Researcher: The target is a winged helix-turn-helix transcriptional regulator from Alphaproteobacteria, and the site mixes greasy side chains with acids and bases. How does a minibinder cover the first while satisfying the second?

Target: MALYPVCVAYRGHPRLGKGLTVKPNNRSRCPINLSLEIWGDKWTLLIIRDMMFLEKRTYGEFLKSDEGISTNILADRLKMLTENGIIEQTNSTQTRSGSAYRLTRKGIGLLPVMAEIYIWSDAHLDLSDDLRNRIQEIKDDKAAFITAVAETLSKECD

Starting binder: MSEEERRRARRALIERYERLYRRLLEDPRRYVDPDDLAWDAVMFRFRLVRTIRRNPRASIGEIDELFAEVLRESTGELARELERALEEAARRGR

Structure prediction before any mutation:
């Protein structure tokens, strides 16, 4: 089990939240904060979910997700994820659904984080029995789950 | 069984699943929800990997038995479609 270091929280810079502000070099050096500045937004995590677990790859597919992301937010988050090397645009932009994307190896590295979100949700939220059963399977062999999903995603990087 | 042979057996199981899944996608009638189908596929592939890990001596020649075990453990629309496809192939002698 990997242990992530926990920094003494430095909080108080108002520009470290959501928004389109310039990201100054004086932000907290806590690895959790550094990571959240890249993918710690509701919409970025939902796009990553869609790619990892729902086989979504195109702008149009992301736009159809049940959570109702707006076009402006989607475009901004896809740009940010691309600039940070989490996703990359594929060579084919000829789909009727717009630009297409895939996860990079750096993006696939988020898979253990996404698995832990499922596990935490099962422990603390009111989920359907079907979801609880599936998450229990993941808990019972998390390594196999991560391997299976990562192998599928890695074929696209070739 | 060597580590290389185990990797080959796992790849064969996954490739058989991928061929069946791709065929279902190329001829979809109407799935109730494509997100549900995609999530079912994630769980099915996970179960394939889990089965190989639980059976470290599995060979390529045992792939049909491992696949049948995975189907018995699976639920949902994808599992039912895969079972239907296998029953159809068996009836035709394929």

Modeller: Its second helix lies along the site, offering both nonpolar and charged side chains. Every structure and effect on binding here is computed rather than measured. Each round is compared with the template, the best design so far. Substitutions are always in the binder, and the partners they touch belong to the target.

Researcher: Ile14, in helix 1, grazes Glu151 and Lys155. Arg47, in helix 2, pairs with Glu137 near the target's Arg134. How does Ile14→Phe with Arg47→His stack up against the starting template?

Modeller: Far behind in predicted binding, with no reliable pose. Histidine is shorter and mostly neutral, so it may forfeit the salt bridge, though either substitution could be responsible.

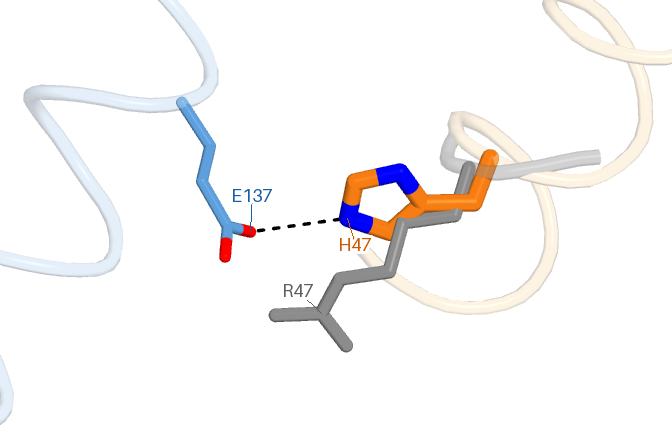
Arg47→His by the target's Glu137, with the old side chain gray, the new one orange and the target blue. These views use one predicted model apiece and draw its polar contacts as dashes; a bond that most other predictions lack is treated as absent in the text.

Researcher: Asp40, in helix 2, forms a salt bridge with Arg134. Should I worry about Asp40→Glu with Arg47→Asn, at the Glu137 contact?

Modeller: Yes, binding is predicted to worsen sharply, and the binder finds no dependable placement. Both Arg47 replacements shed reach and charge, which suggests its bridge matters, but neither comes alone.

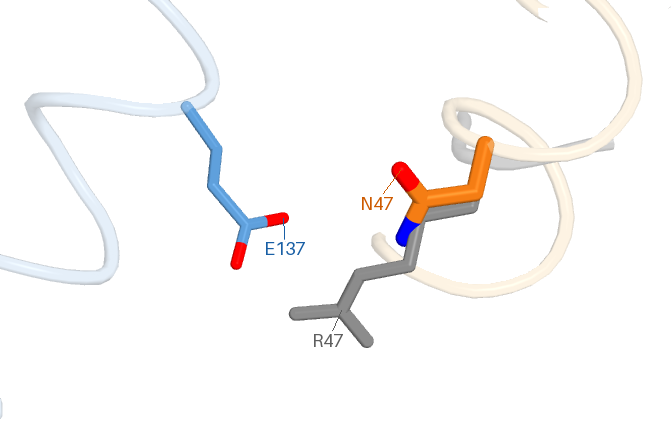
Arg47→Asn by the target's Glu137.

Researcher: Glu15 and Leu25, in helix 1, have no steady partners. Is binding worse or better with Glu15→Asp and Leu25→Gln?

Modeller: Better, by prediction, and this becomes the template. Gln25 hydrogen-bonds to Glu55 in a target loop, while Asp15 has no steady contact. An amide suits that acid in a way leucine cannot, a plausible but unisolated source of the gain.

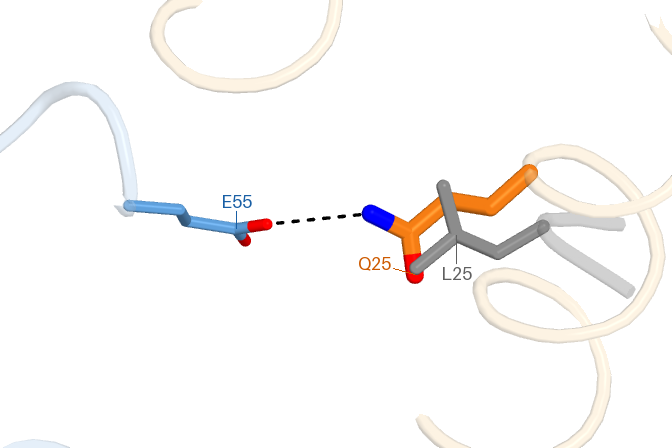
Leu25→Gln by the target's Glu55.

Researcher: In helix 2, Phe46 rests against Glu137, Ile138, Ala144 and Phe145, while Arg50 pairs with Glu137 and lies against Asp141. Before I order Phe46→Tyr with Arg50→Met, do they hurt?

Modeller: Yes, modelled binding suffers badly, and no convincing pose emerges. Tyrosine may push a hydroxyl into a snug, largely nonpolar patch, and methionine cannot replace arginine's charge.

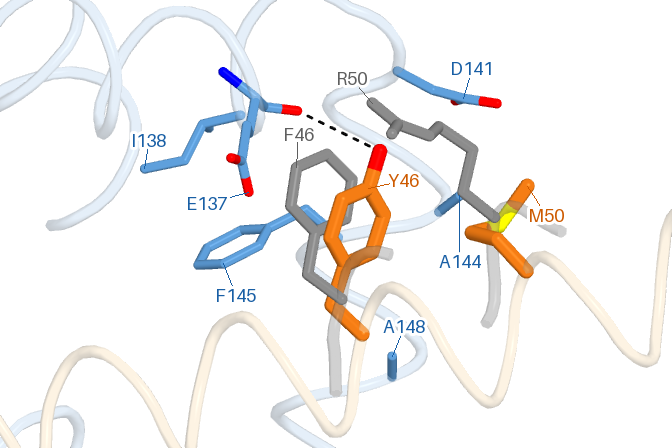
Phe46→Tyr and Arg50→Met near the target's Glu137, Ile138, Asp141 and Phe145.

Researcher: Val49, a turn beyond Phe46, sits on Ala144, Thr147 and Ala148. True or false: Phe46→Tyr with Val49→Glu strengthens binding.

Modeller: False; predicted binding is much weaker, with no trustworthy pose. Tyrosine is suspect again, but putting an acid against small, uncharged residues could also be costly.

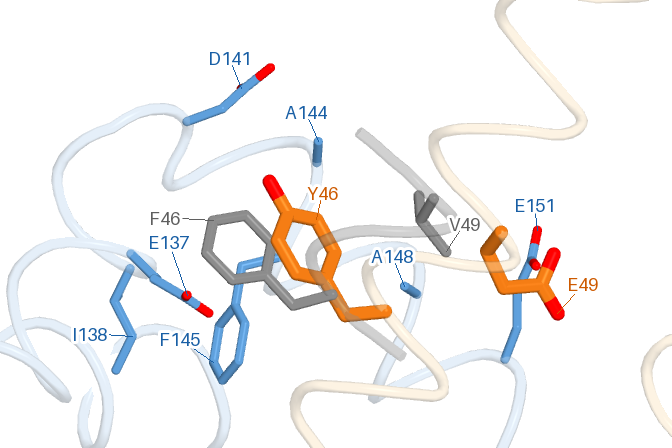
Phe46→Tyr and Val49→Glu near the target's Ala144, Phe145, Ala148 and Glu151.

Researcher: Tyr21, in helix 1, leans on Glu55 and hydrogen-bonds to it, and Asp40 still pairs with Arg134. Is Tyr21→Ala with Asp40→Met worth it?

Modeller: Probably not; binding is predicted to fall. Neither new residue holds a contact, and Gln25 lets go of Glu55. The binder's Trp39 gains Phe145 and its Arg45 gains Ala148 and Glu151, apparently too little to repay the lost polar contacts.

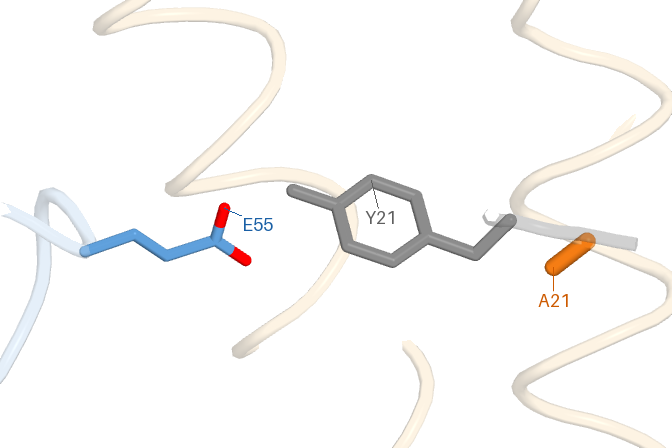
Tyr21→Ala by the target's Glu55.

Researcher: Early in helix 2, Asp35 touches Leu54 and pairs with Lys56, while Ala38 nestles against Leu54 and Glu55. How does Asp35→Gln with Ala38→Trp compare with the template?

Modeller: Far behind, computationally, with no settled pose. Glutamine gives up the charge, and tryptophan probably needs more room than this target loop allows.

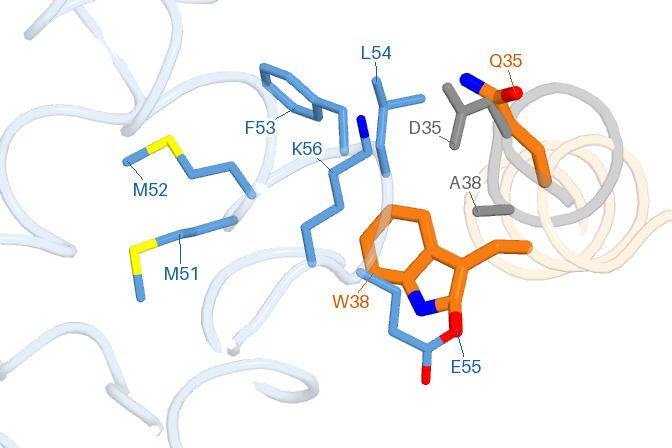
Asp35→Gln and Ala38→Trp by the target's Leu54, Glu55 and Lys56.

Researcher: Mid-helix, Met43 lies across Arg134, Glu137 and Ile138, and Arg45 brushes Ala148 and Thr152. Might Met43→Tyr with Arg45→Ile wreck binding?

Modeller: Yes, a steep drop is predicted, and the placement becomes uncertain. A rigid ring may fit poorly where methionine can bend, and isoleucine removes a charge near Glu151.

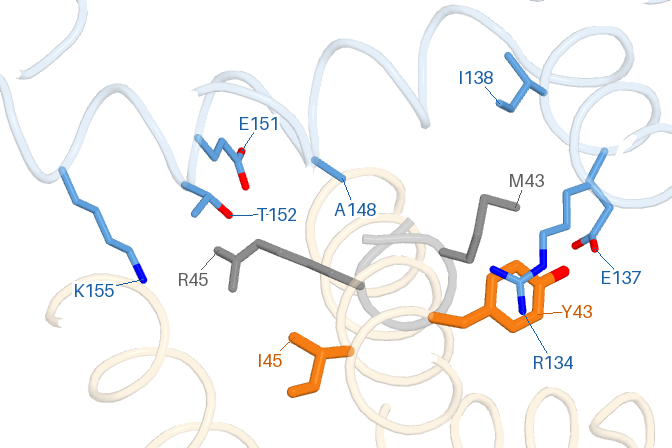
Met43→Tyr and Arg45→Ile, laid onto the earlier design's pose, near the target's Arg134, Glu137, Ile138 and Ala148.

Researcher: Glu3 and Leu20, in helix 1, make no lasting target contact. Worse or better with Glu3→Pro and Leu20→Arg?

Modeller: Predicted binding is better, so both join the template. Neither gains a partner. Elsewhere, Trp39 picks up Phe145 and Arg45 settles on Ala148, while Tyr21 and Gln25 release Glu55 and the binder's Asp33 nears the like-charged Asp66. The effect looks indirect, and the contacts don't clearly explain it.

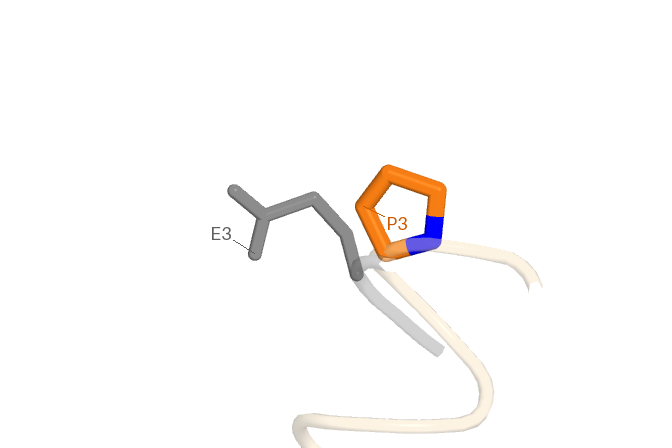
Glu3→Pro, with no target residue close enough to draw.

Researcher: Val49 still covers Ala144, Thr147 and Ala148, and Glu81, in helix 3, just reaches Arg134. Before Val49→Glu with Glu81→Phe goes on the order sheet, does it hurt?

Modeller: Yes, predicted binding suffers. Glu49 keeps those partners but sits near Glu151, where repulsion is likely, and Phe81 holds no contact. Arg45 loses its hydrogen bond to Thr152, and new polar contacts from helix 1 apparently fail to compensate.

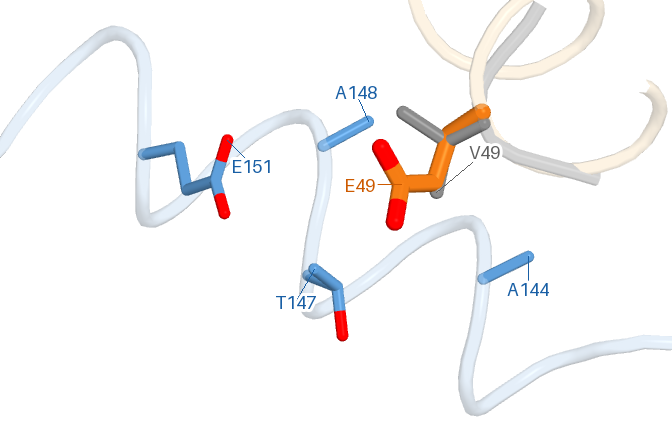
Val49→Glu by the target's Ala144, Thr147, Ala148 and Glu151.

Researcher: Asp36, in helix 2, and Ala89, in helix 3, lack steady partners. True or false: Asp36→Thr with Ala89→Arg strengthens binding.

Modeller: False; computed binding is essentially unchanged, and the template stays. Neither new residue engages the target, and Asp33 moving away from Asp66 brings no evident benefit.

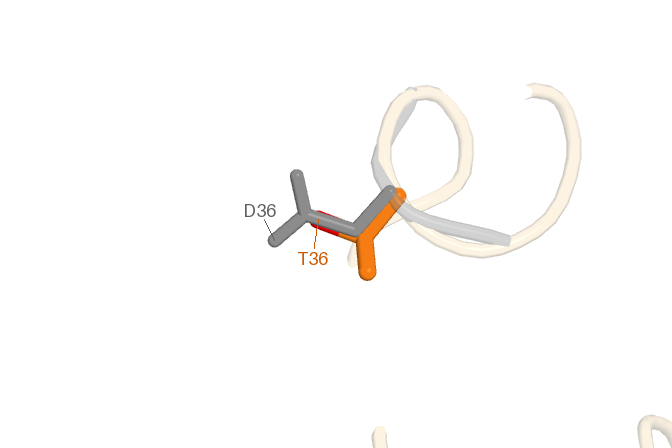
Asp36→Thr, with no target residue close enough to draw.

Researcher: What about Val49→Lys, on that same alanine and threonine patch, with Glu81→Ala at the fringe by Arg134? Worth it?

Modeller: Probably not; a large loss is predicted. Lys49 pairs with Glu151 but keeps only Ala148 of its old partners, and Ala81 has none. Amid other shifts, the binder's Trp39 and Val42 leave Phe145, and its Asp15 loses a bridge to Lys155 present in this template. With either charge faring poorly, position 49 seems to need a compact nonpolar fit.

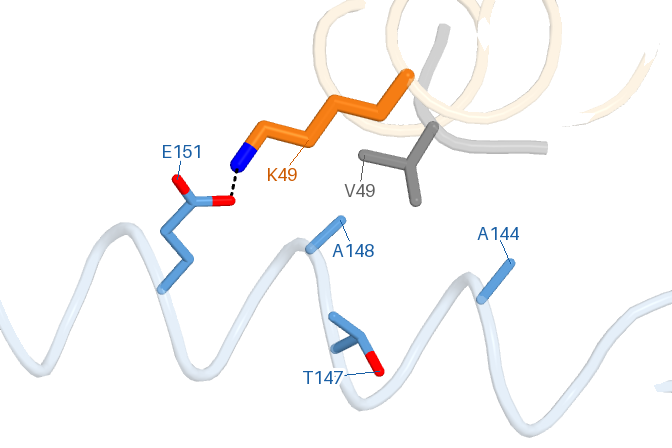
Val49→Lys by the target's Ala144, Thr147, Ala148 and Glu151.

Researcher: Arg50 engages Glu137 and Asp141, and Glu77, in helix 3, skims Arg134. Where does Arg50→Pro with Glu77→Leu stand against the template?

Modeller: Far behind in the predictions, without a credible pose. Like methionine, proline removes the charge facing two target acids, and it may also distort helix 2.

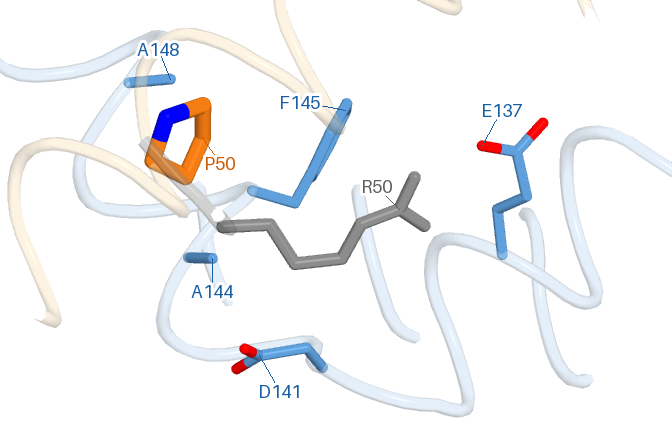
Arg50→Pro, laid onto the earlier design's pose, near the target's Glu137 and Asp141.

Researcher: Arg45 now rests on Ala148, pairs with Glu151 and hydrogen-bonds to Thr152, close to Lys155. Asp40 pairs with Arg134. Should Asp40→Glu with Arg45→Tyr worry me?

Modeller: Yes, binding is predicted to worsen greatly. Tyr45 only grazes Ala148 and Thr152, Glu40 has no steady partner, and the binder's Arg53 loses its bridge to Asp141. Keeping the charge at position 40 seems insufficient; length may matter too.

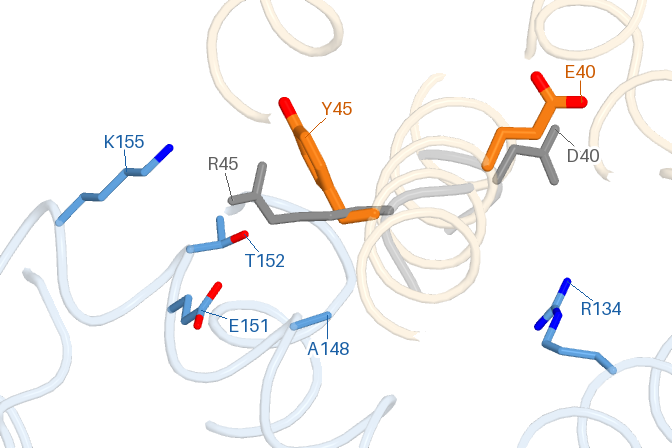
Asp40→Glu and Arg45→Tyr near the target's Arg134, Ala148, Glu151 and Thr152.

Researcher: Arg45 and Val49 both touch Ala148, from neighbouring turns. Is binding worse or better with Arg45→Trp and Val49→Leu?

Modeller: Much worse, as modelled, with no reliable docking. Tryptophan cannot pair with Glu151, and leucine, although nonpolar, may be too large for valine's place.

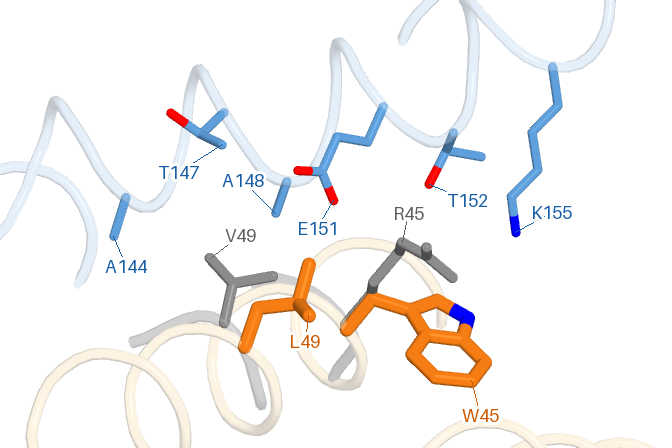
Arg45→Trp and Val49→Leu near the target's Ala144, Ala148, Glu151 and Thr152.

Researcher: Arg22, in helix 1, pairs with Glu55 in this template, and Glu77 lightly touches Arg134. Before I order Arg22→Glu with Glu77→Lys, do they hurt?

Modeller: Yes, binding is expected to suffer. Neither keeps a contact, and Asp40 loses Arg134, although the binder's Glu18 gains Lys155. Each reversal puts a like charge toward a former partner, which may explain the decline.

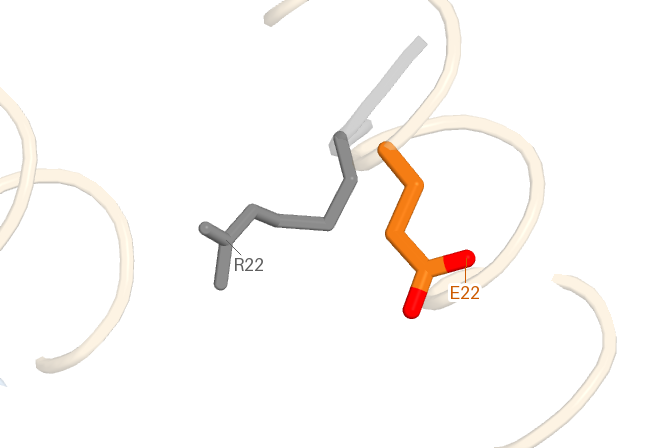
Arg22→Glu, with the old binder laid onto the new pose and no target residue close enough to draw.

Researcher: Asp15 pairs with Lys155, and Phe46 still lies on Glu137, Ile138, Ala144 and Phae145. True or false: Asp15→Phe with Phe46→Leu strengthens binding.

Modeller: False; predicted binding is far weaker, and no pose is dependable. Position 15 gives up its charge, and leucine may underfill the patch. With the tyrosine results, that hints at a close fit for phenylalanine, though no variant isolates it.

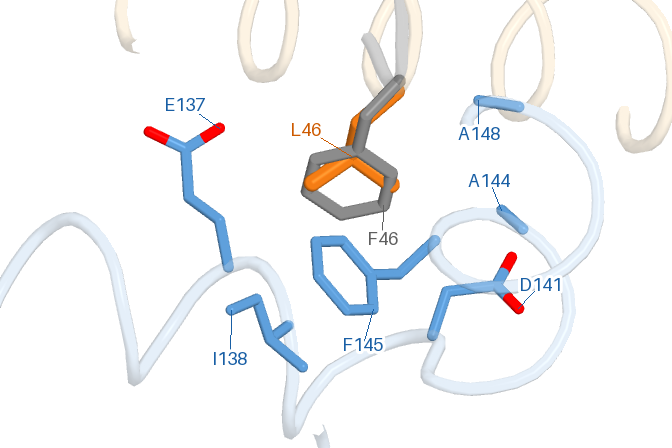
Phe46→Leu near the target's Glu137, Ile138, Ala144 and Phe145.

Researcher: Which design comes out best, and what does this target want?

Modeller: The round nine template, carrying Glu3→Pro, Glu15→Asp, Leu20→Arg and Leu25→Gln. Its predicted binding is far better than the starting binder's, with a confidently modelled interface.

Final binder: MSPEERRRARRALIDRYERRYRRLQEDPRRYVDPDDLAWDAVMFRFRLVRTIRRNPRASIGEIDELFAEVLRESTGELARELERALEEAARRGR

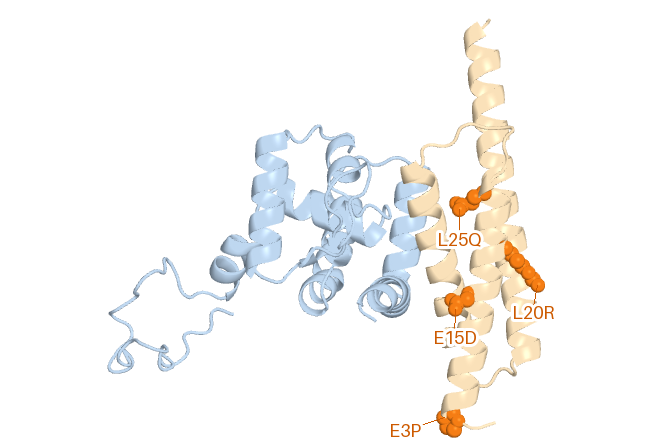
The final complex, with the target pale blue, the binder pale orange and the changed side chains as orange spheres.

Modeller: The predictions favor keeping helix 2 intact, since the gains come from helix 1. The binder's aromatic Trp39 and Phe46, with nonpolar Val42 and flexible Met43, cover the target's Phe53, Tyr118, Ile138 and Phe145. Small side chains suit the tight spots: Ala38 against the Leu54 loop, and Val49 over Ala144 and Ala148.

Around that core, they favor matched charges. The binder's Arg47, Arg50 and Arg53 meet Glu137 and Asp141, its Arg45 meets Glu151, and its Arg22 meets Glu55. Its short acids Asp15, Asp35 and Asp40 meet Lys155, Lys56 and Arg134.

Because substitutions come in pairs, individual preferences remain inferences. Still, the predictions argue against extra bulk at binder positions 38, 43 and 49, charge at 49, replacing Phe46, proline within helix 2, and trading away salt bridges for nonpolar surface.